The starting design is an antibody Fv modelled on the double-stranded RNA-binding (DRBM) domain of Thermotoga ribonuclease 3. Structures and binding outcomes here are all computed, not measured. Numbering is sequential along each chain.

Target: DYKTALQEIVQSEHKVPPEYVLVRTEKNDGDRIFVVEVRVDGKTIATGRGRTKKEAEKEAARIAYEKLLK

Starting design: VH: EVQLVQSGAEVKKPGASVKVSCKASGYTFTSYYMHWVRQAPGQGLEWMGRIDPEDGDTNYAQKFQGRVTMTRDTSISTAYMELSRLRSDDTAVYYCARGVSGYWGQGTLVTVSS VL: QSVLTQPPSVSEAPRQRVTISCSGSSSISGLVPFHWYQQLPGKAPKLLIYYTFLRAAGVSDRFSGSKSGTSASLAISGLQSEDEADYYCAAWDLILKRSVFGGGTKLTVL

Predicted starting complex, target first:
């Protein structure tokens, strides 16, 4: 679970967990797409997109974990 | 806006102790670890330890274990680092920092001379 | 017991590109993020790059970061005299729960 993995790393260093912020929704051929940023210490480290907020958060966490930490 | 303001420069003799303060503003003081890092003249950065301001829990670098004490006063959002049994190679600029995020105090020069 | 190794100095001509390396020992997990600091003479360190490649606010896009395994690199393009400084890499060690700094690299712009 990428959200859990990212949280362990971030909390170890900062104490606070990552923050997930819905920054907008987009319309795409009738579908609603949620755009979520994951932030560490107030700084955005990745952006995720999904058909639900939860899916967008999971995608943001996956991108942050895979792209920034490996 | 986040600020970390440290106490002023100090001159100490070997064998003495020094206590450097770091007053935080612009954020919830107890929500973040406070780290202490020092830099001897012409040398690199050296991590000394960190404190959880919420409960006072500490984690010290092994090199400083037994000589460093990190404390805080949450009523005035201030962290403290005390280094005892000073010797000349403790001469350095001492920084407080809120994690790796880049919010650092201005530094406090501590000079230890006989 | 430095876990992050940097060259002591690098130099390059104005307007060129320089790369500063930061090599982690085998004890550093490939999961730790890397950060880069610039320290001008007489000043506190200033965050340049956090979480390997993200520029801190106000940092020029001439600065970029990358990572390969347990090694990280800071690249500076379009070198200017104002880039002369010491550069430190840092990482958070998840096992020892401590910050680890490289020894620093002095950049000279010739």
């Amino acid at each position: 679970d990428y959200k859990t993995a990212l949280q362990e790393i971030v909390q170890s260093e900062h104490k606070v967990p990552p923050e997930y912020v819905l920054v907008r929704t987009e319309k795409n051929d009738g579908d609603r797409i949620f755009v979520v940023e994951v932030r560490v210490d107030g700084k955005t480290i990745a952006t995720g997109r999904g058909r639900t907020k939860k899916e967008a958060e999971k995608e943001a966490a996956r991108i942050a974990y895979e792209k920034l930490l490996k | 806006e986040v600020q970390l303001v440290q106490s002023g420069a100090e001159v100490k003799k070997p064998g003495a102790s020094v206590k450097v303060s770091c007053k935080a503003s612009g954020y919830t003081f107890t929500s973040y670890y406070m780290h202490w890092v020092r830099q001897a003249p012409g040398q690199g950065l050296e991590w000394m330890g960190r404190i959880d301001p919420e409960d006072g829990d500490t984690n010290y670098a092994q090199k400083f274990q037994g000589r460093v004490t990190m404390t805080r006063d949450t009523s005035i959002s201030t962290a403290y680092m005390e280094l005892s049994r000073l010797r000349s190679d403790d001469t350095a600029v001492y920084y407080c920092a809120r994690g790796v995020s880049g919010y650092w105090g201005q530094g406090t020069l501590v000079t230890v001379s006989s | 017991q430095s876990v992050l190794t940097q060259p002591p100095s690098v130099s390059e001509a104005p307007r060129q590109r320089v790369t500063i390396s930061c090599s982690g020992s085998s004890s550093i997990s490939g999961l730790v993020p890397f950060h880069w600091y610039q320290q001008l003479p007489g000043k506190a360190p200033k965050l340049l790059i956090y979480y390997t490649f993200l520029r801190a606010a106000g940092v020029s896009d001439r600065f970029s970061g990358s990572k390969s395994g347990t090694s990280a690199s800071l690249a500076i393009s379009g070198l200017q005299s104002e880039d002369e400084a010491d550069y430190y890499c840092a990482a958070w060690d998840l096992i020892l729960k401590r910050s680890v700094f490289g020894g620093g690299t002095k950049l000279t712009v010739l």

The heavy chain meets the end of a target helix and the following loop, E13 through V16, and forms salt bridges with target K15 and D41. The light chain covers the target's hydrophobic V40, I45, L68 and L69, and reaches I9 and S12. Each step is compared with the working design, the best so far.

Does heavy-chain V100→G strengthen binding?

Prediction: Yes, it binds better. The CDR-H3 valine rests against target E13. Glycine has no steady contact, but neighboring G99 gains a backbone hydrogen bond to target H14, suggesting that a less bulky loop settles closer. The change joins the working design.

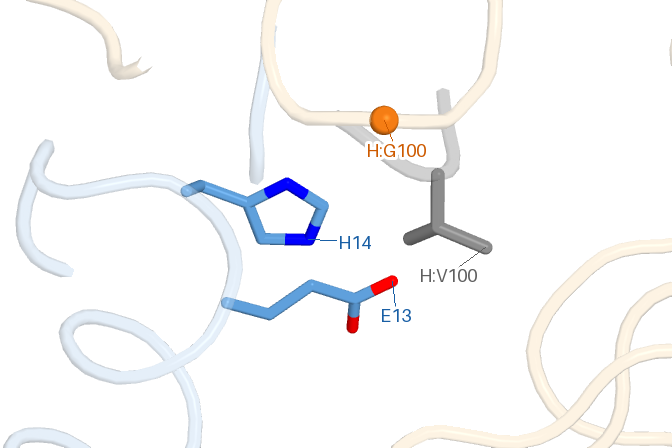
Heavy-chain V100→G near target E13 and H14, with the old side chain gray, the new orange and target residues blue. In every panel, a dashed line is a polar contact in that particular model; the discussion ignores those that don't recur across predictions.

Would binding be better or worse after heavy-chain Y32→D/S101→Q?

Prediction: Much worse. In CDR-H1, aspartate trades tyrosine's packing on target V16 and D41 for hydrogen bonds to H14 and K15. Glutamine drops serine's bond to D41. Heavy-chain Y33 and G99 also lose their backbone bonds to H14. Either change could be responsible.

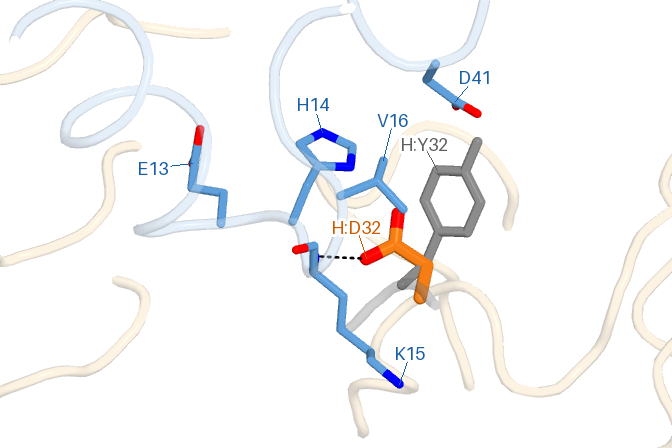
Heavy-chain Y32→D with target H14, K15, V16 and D41.

Does heavy-chain D52→A make the binder hold more tightly or more loosely?

Prediction: More loosely. This CDR-H2 position still touches target K15, but alanine cannot form the salt bridge, so the charge probably matters.

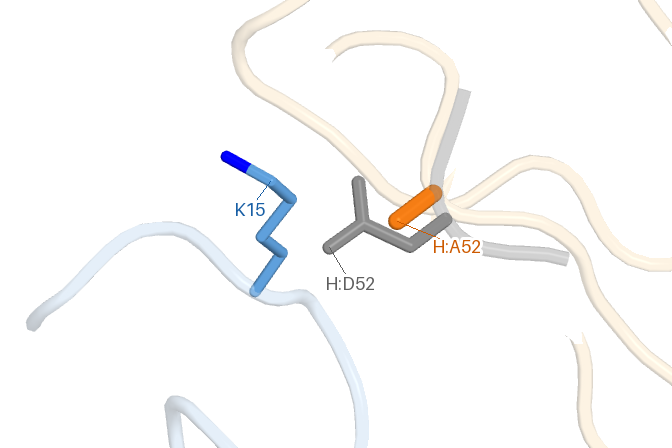
Heavy-chain D52→A beside target K15.

Is binding unaffected by heavy-chain S101→Y with light-chain W92→A?

Prediction: No, it drops sharply. Tyrosine gives up serine's bond to target D41 and only grazes E13. In CDR-L3, alanine still meets E13 but loses tryptophan's packing and hydrogen bond with S12. New contacts elsewhere apparently cannot compensate.

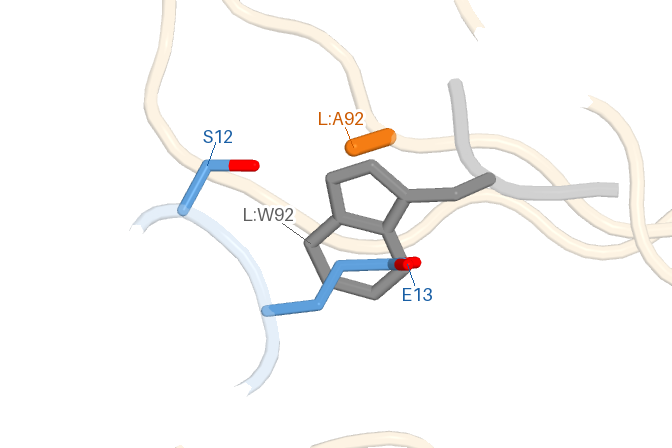
Light-chain W92→A beside target S12 and E13.

What's the verdict on heavy-chain R98→Y with light-chain Y51→S?

Prediction: Unfavorable, with far weaker binding. The CDR-H3 salt bridge to target D41 becomes a hydrogen bond. In CDR-L2, Y51 lies against target V40, I45 and L68, a greasy patch that small, polar serine hardly reaches. Both losses may contribute.

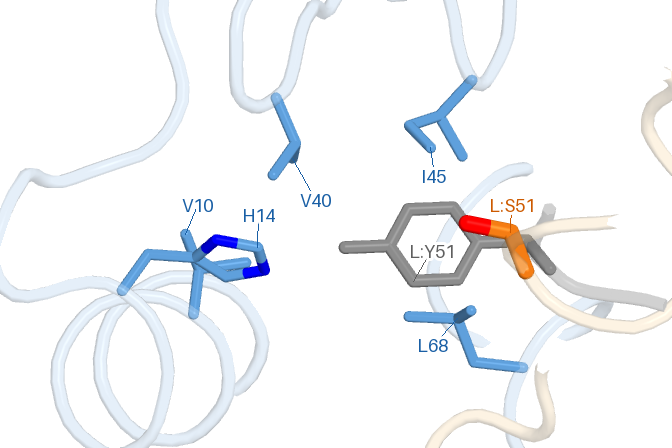
Light-chain Y51→S with target V40, I45 and L68.

Does light-chain Y50→E strengthen binding?

Prediction: No, it stays about the same. This framework tyrosine packs against target K43 and I45 and bonds to the T44 backbone, whereas glutamate merely brushes H14. Those contacts seem dispensable, and the working design keeps tyrosine.

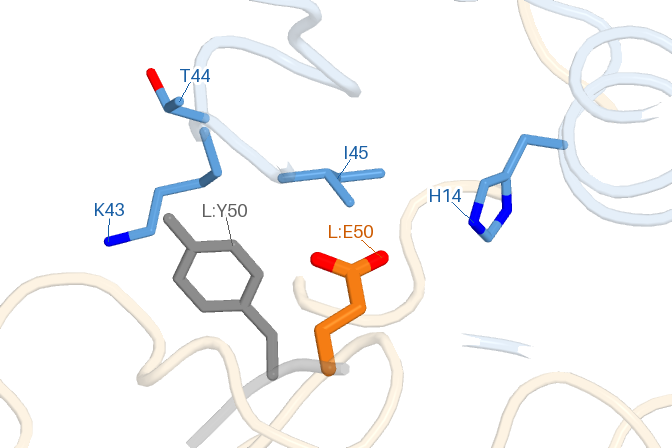
Light-chain Y50→E with target H14, K43, T44 and I45.

Is binding better or worse after heavy-chain G99→H with light-chain Y51→E?

Prediction: Far worse. Histidine bonds to target E13 in place of glycine's backbone bond to H14. Glutamate keeps I45 and L68 but loses V40, and its charge may repel nearby E13. Heavy-chain Y33 and H35 also lose their bonds to the target backbone.

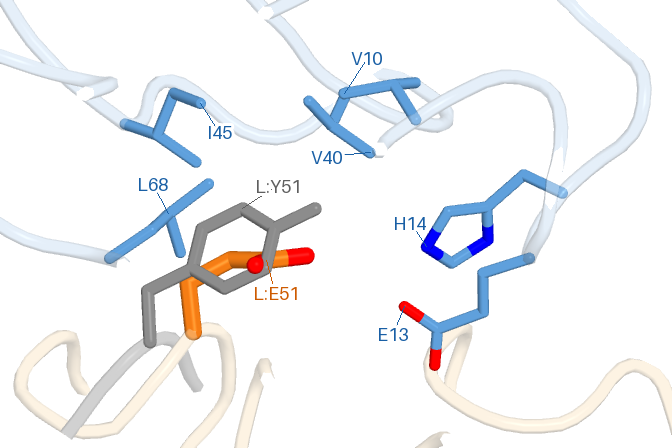
Light-chain Y51→E with target E13, V40, I45 and L68.

Does heavy-chain S101→R with light-chain L31→I tighten or loosen the hold?

Prediction: It loosens it. Arginine exchanges the bond to target D41 for a salt bridge with E13, while heavy-chain Y32 stops packing on D41 and G99 loses H14. Neither CDR-L1 side chain has steady target contact, making arginine the likelier, though unproven, cause.

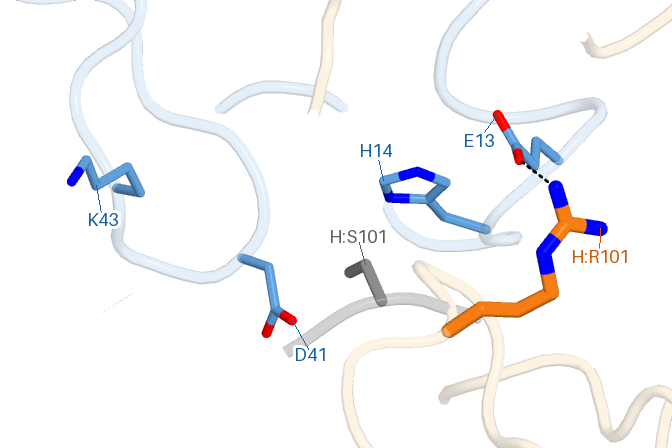
Heavy-chain S101→R with target E13, H14 and D41.

Is it true that heavy-chain Y33→D leaves binding unaffected?

Prediction: No, it falls steeply. The CDR-H1 tyrosine lies across target E13, H14 and K15, bonding backbone to backbone with H14. With aspartate, the model cannot place the binder reliably. Replacing a broad ring with a short acid near E13 plausibly removes an anchor.

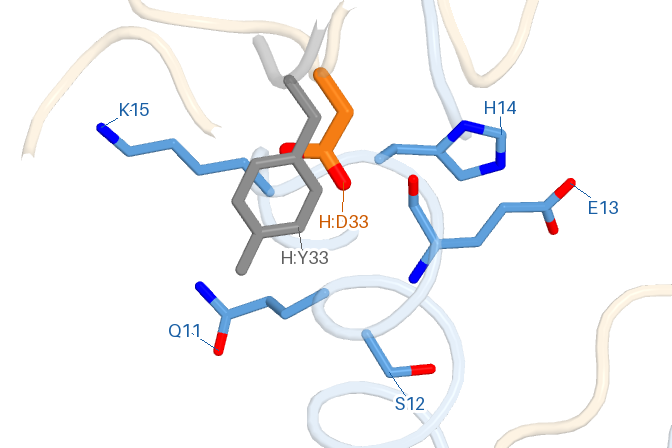
Heavy-chain Y33→D laid onto the earlier design's pose, with target E13, H14 and K15.

What's the verdict on heavy-chain D52→E with light-chain L54→Q?

Prediction: Indifferent, with no real difference. Glutamate preserves the salt bridge to target K15, and the CDR-L2 glutamine shifts from I45 to T44. Light-chain Y50 gains packing as heavy-chain Y32 and S101 lose contacts with D41. Neither change is kept.

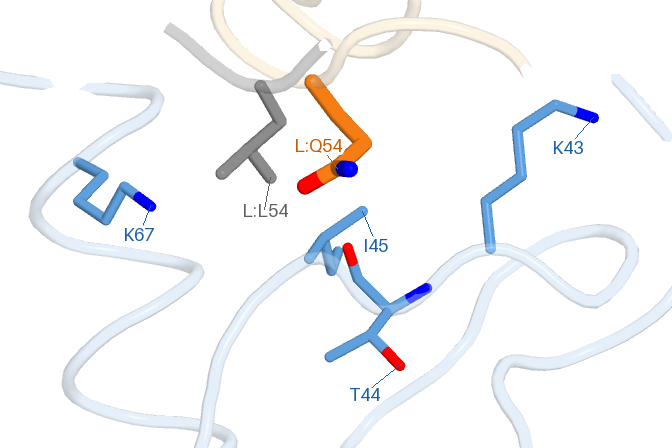
Light-chain L54→Q with target T44 and I45.

Does light-chain V32→Y strengthen binding?

Prediction: No, it remains similar. Both side chains only skim target L68 from CDR-L1, so the larger ring seems to find nothing more to grip. Valine stays.

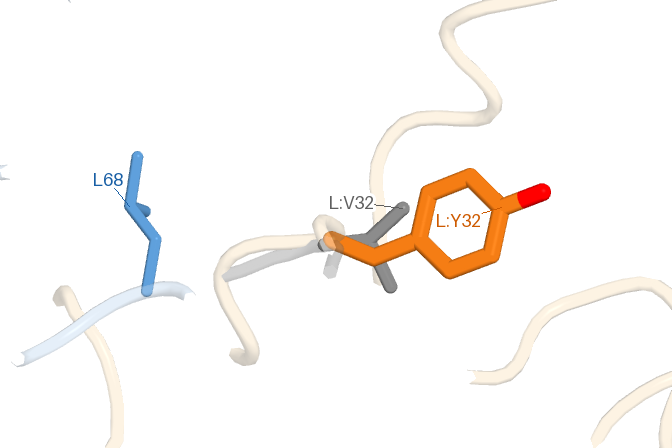
Light-chain V32→Y near target L68.

Would heavy-chain D52→E alone bind better or worse?

Prediction: Worse. Packing and the salt bridge with target K15 both persist, so the contacts do not explain it. The shorter acid may fit better, and L54→Q may have offset this cost earlier.

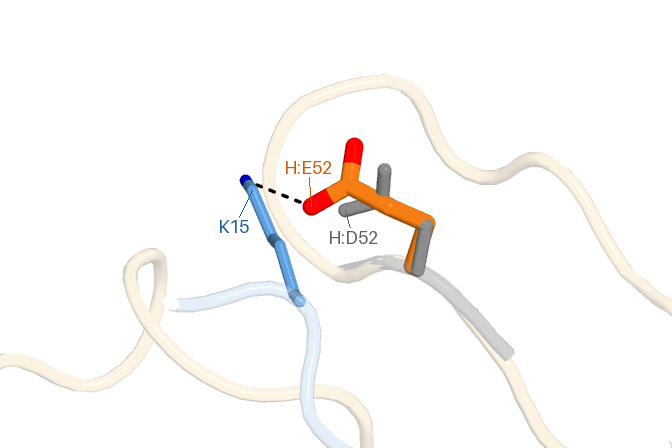
Heavy-chain D52→E beside target K15.

Does the light-chain P33→A/F53→Y variant bind more tightly or more loosely?

Prediction: More tightly. The CDR-L1 proline only brushes target E13 and L68, while alanine bonds backbone to backbone with L68. Unlike proline, alanine has a backbone NH to donate, which may help. In CDR-L2, either ring rests on target K67. Both changes enter the working design, their separate effects unknown.

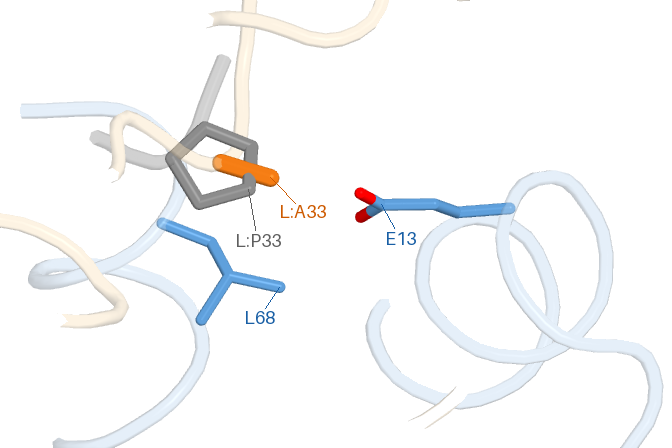
Light-chain P33→A with target E13 and L68.

Is binding unaffected by heavy-chain Y32→R with light-chain Y51→I?

Prediction: No, it drops greatly. Arginine keeps target V16 and turns a hydrogen bond with D41 into a salt bridge. Isoleucine still packs against I45 and L68 but cannot make the hydrogen bond that Y51 now forms with H14. Light-chain Y50 picks up that bond, apparently without rescuing the pair.

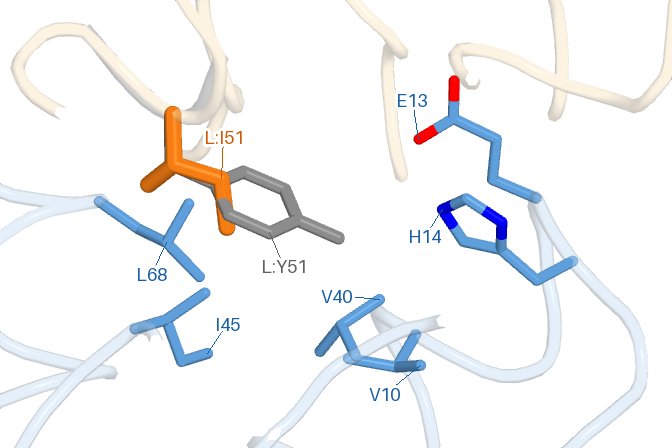
Light-chain Y51→I with target H14, I45 and L68.

What's the verdict on light-chain Y50→F?

Prediction: Indifferent, with binding much as before. Without the hydroxyl, the bond to the target T44 backbone goes, while packing extends from K43 and I45 to H14 and V40. The position again looks tolerant, and tyrosine stays.

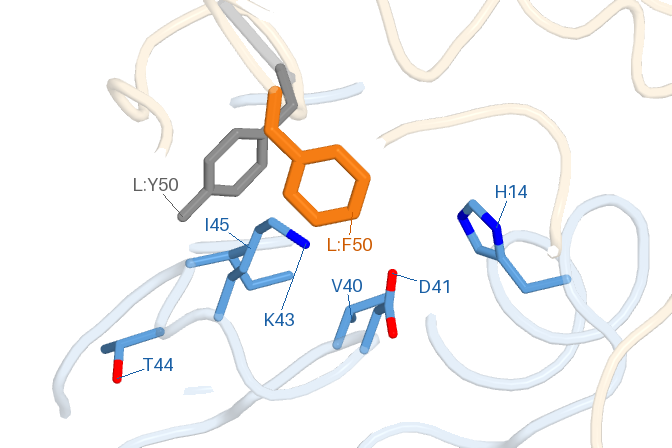
Light-chain Y50→F with target H14, V40, K43, T44 and I45.

Does heavy-chain R98→N/S101→Y strengthen binding?

Prediction: No, it weakens. Short, neutral asparagine scarcely reaches target D41, and tyrosine only grazes E13. Losing both the salt bridge and the hydrogen bond to D41 is the likely cost.

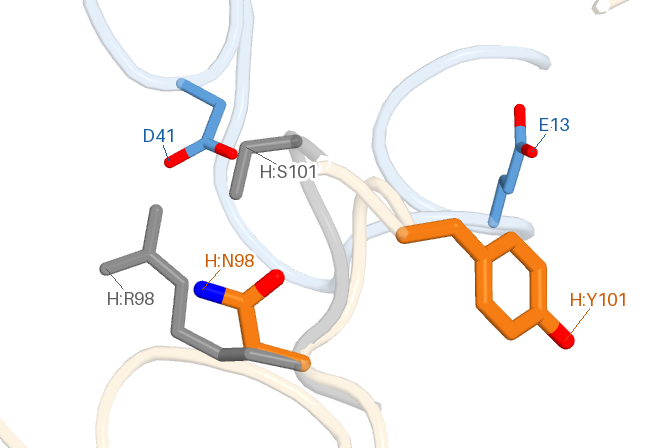
Heavy-chain R98→N/S101→Y with target E13 and D41, the old binder laid onto the new pose.

Is binding better or worse after light-chain Y51→V?

Prediction: Much worse. Valine retains target I45 and L68 but loses the hydrogen bond to H14, and heavy-chain Y32 stops packing on D41. This single change suggests that hydrophobicity is not enough without tyrosine's reach and hydroxyl.

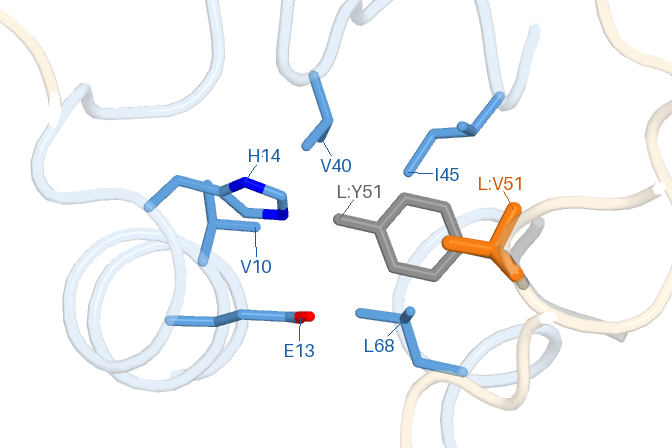
Light-chain Y51→V with target H14, I45 and L68.

Does heavy-chain Y33→F with light-chain T52→A tighten or loosen the hold?

Prediction: It tightens it. Phenylalanine preserves the packing on target E13, H14 and K15 and the backbone bond to H14, so the ring appears to matter more than the hydroxyl. CDR-L2 position 52 shifts from skimming target K67 to skimming L68. The contacts do not clearly explain the gain, and both changes are kept.

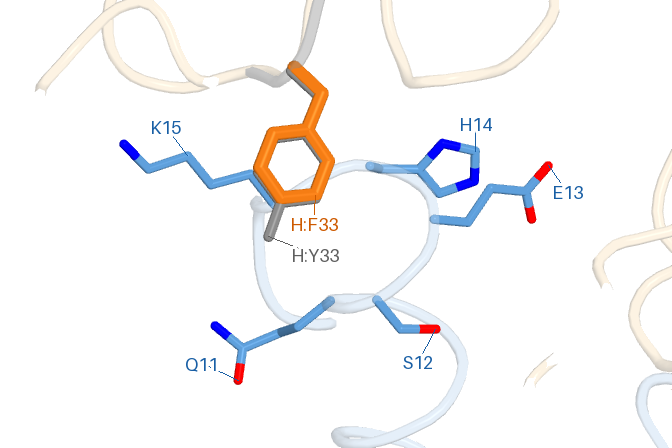
Heavy-chain Y33→F with target E13, H14 and K15.

The best design carries heavy-chain Y33→F/V100→G and light-chain P33→A/T52→A/F53→Y. It has a confidently modelled interface and is predicted to bind far better than the starting design.

Final design: VH: EVQLVQSGAEVKKPGASVKVSCKASGYTFTSYFMHWVRQAPGQGLEWMGRIDPEDGDTNYAQKFQGRVTMTRDTSISTAYMELSRLRSDDTAVYYCARGGSGYWGQGTLVTVSS VL: QSVLTQPPSVSEAPRQRVTISCSGSSSISGLVAFHWYQQLPGKAPKLLIYYAYLRAAGVSDRFSGSKSGTSASLAISGLQSEDEADYYCAAWDLILKRSVFGGGTKLTVL

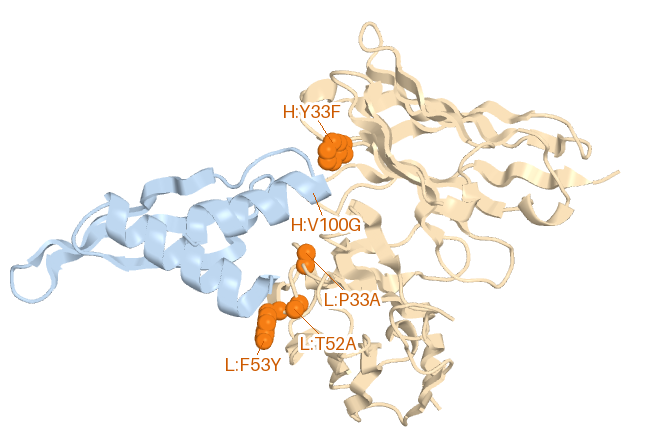
The final complex, with the target pale blue, the binder pale orange and side chains that differ from the start as orange spheres.

What does this target want from a binder?

The predictions favor an aromatic ring at heavy-chain 33 across target E13 to K15, and tyrosine at light-chain 51, covering the I45 and L68 patch while bonding to H14. They favor aspartate at heavy-chain 52 for target K15, and glycine at heavy-chain 100, whose backbone bonds to target H14 and K43 in the final design.

Evidence from paired changes is less certain. It supports keeping heavy-chain Y32, R98 and S101 around target D41, heavy-chain G99 near H14, and light-chain W92 on S12. It also supports alanine at light-chain 33, where the backbone can bond to the end of the target's last helix.

Light-chain 32 and 50 tolerate the changes tried. The predictions disfavor an acid at heavy-chain 33, alanine or glutamate alone at heavy-chain 52, and smaller or acidic replacements for light-chain Y51.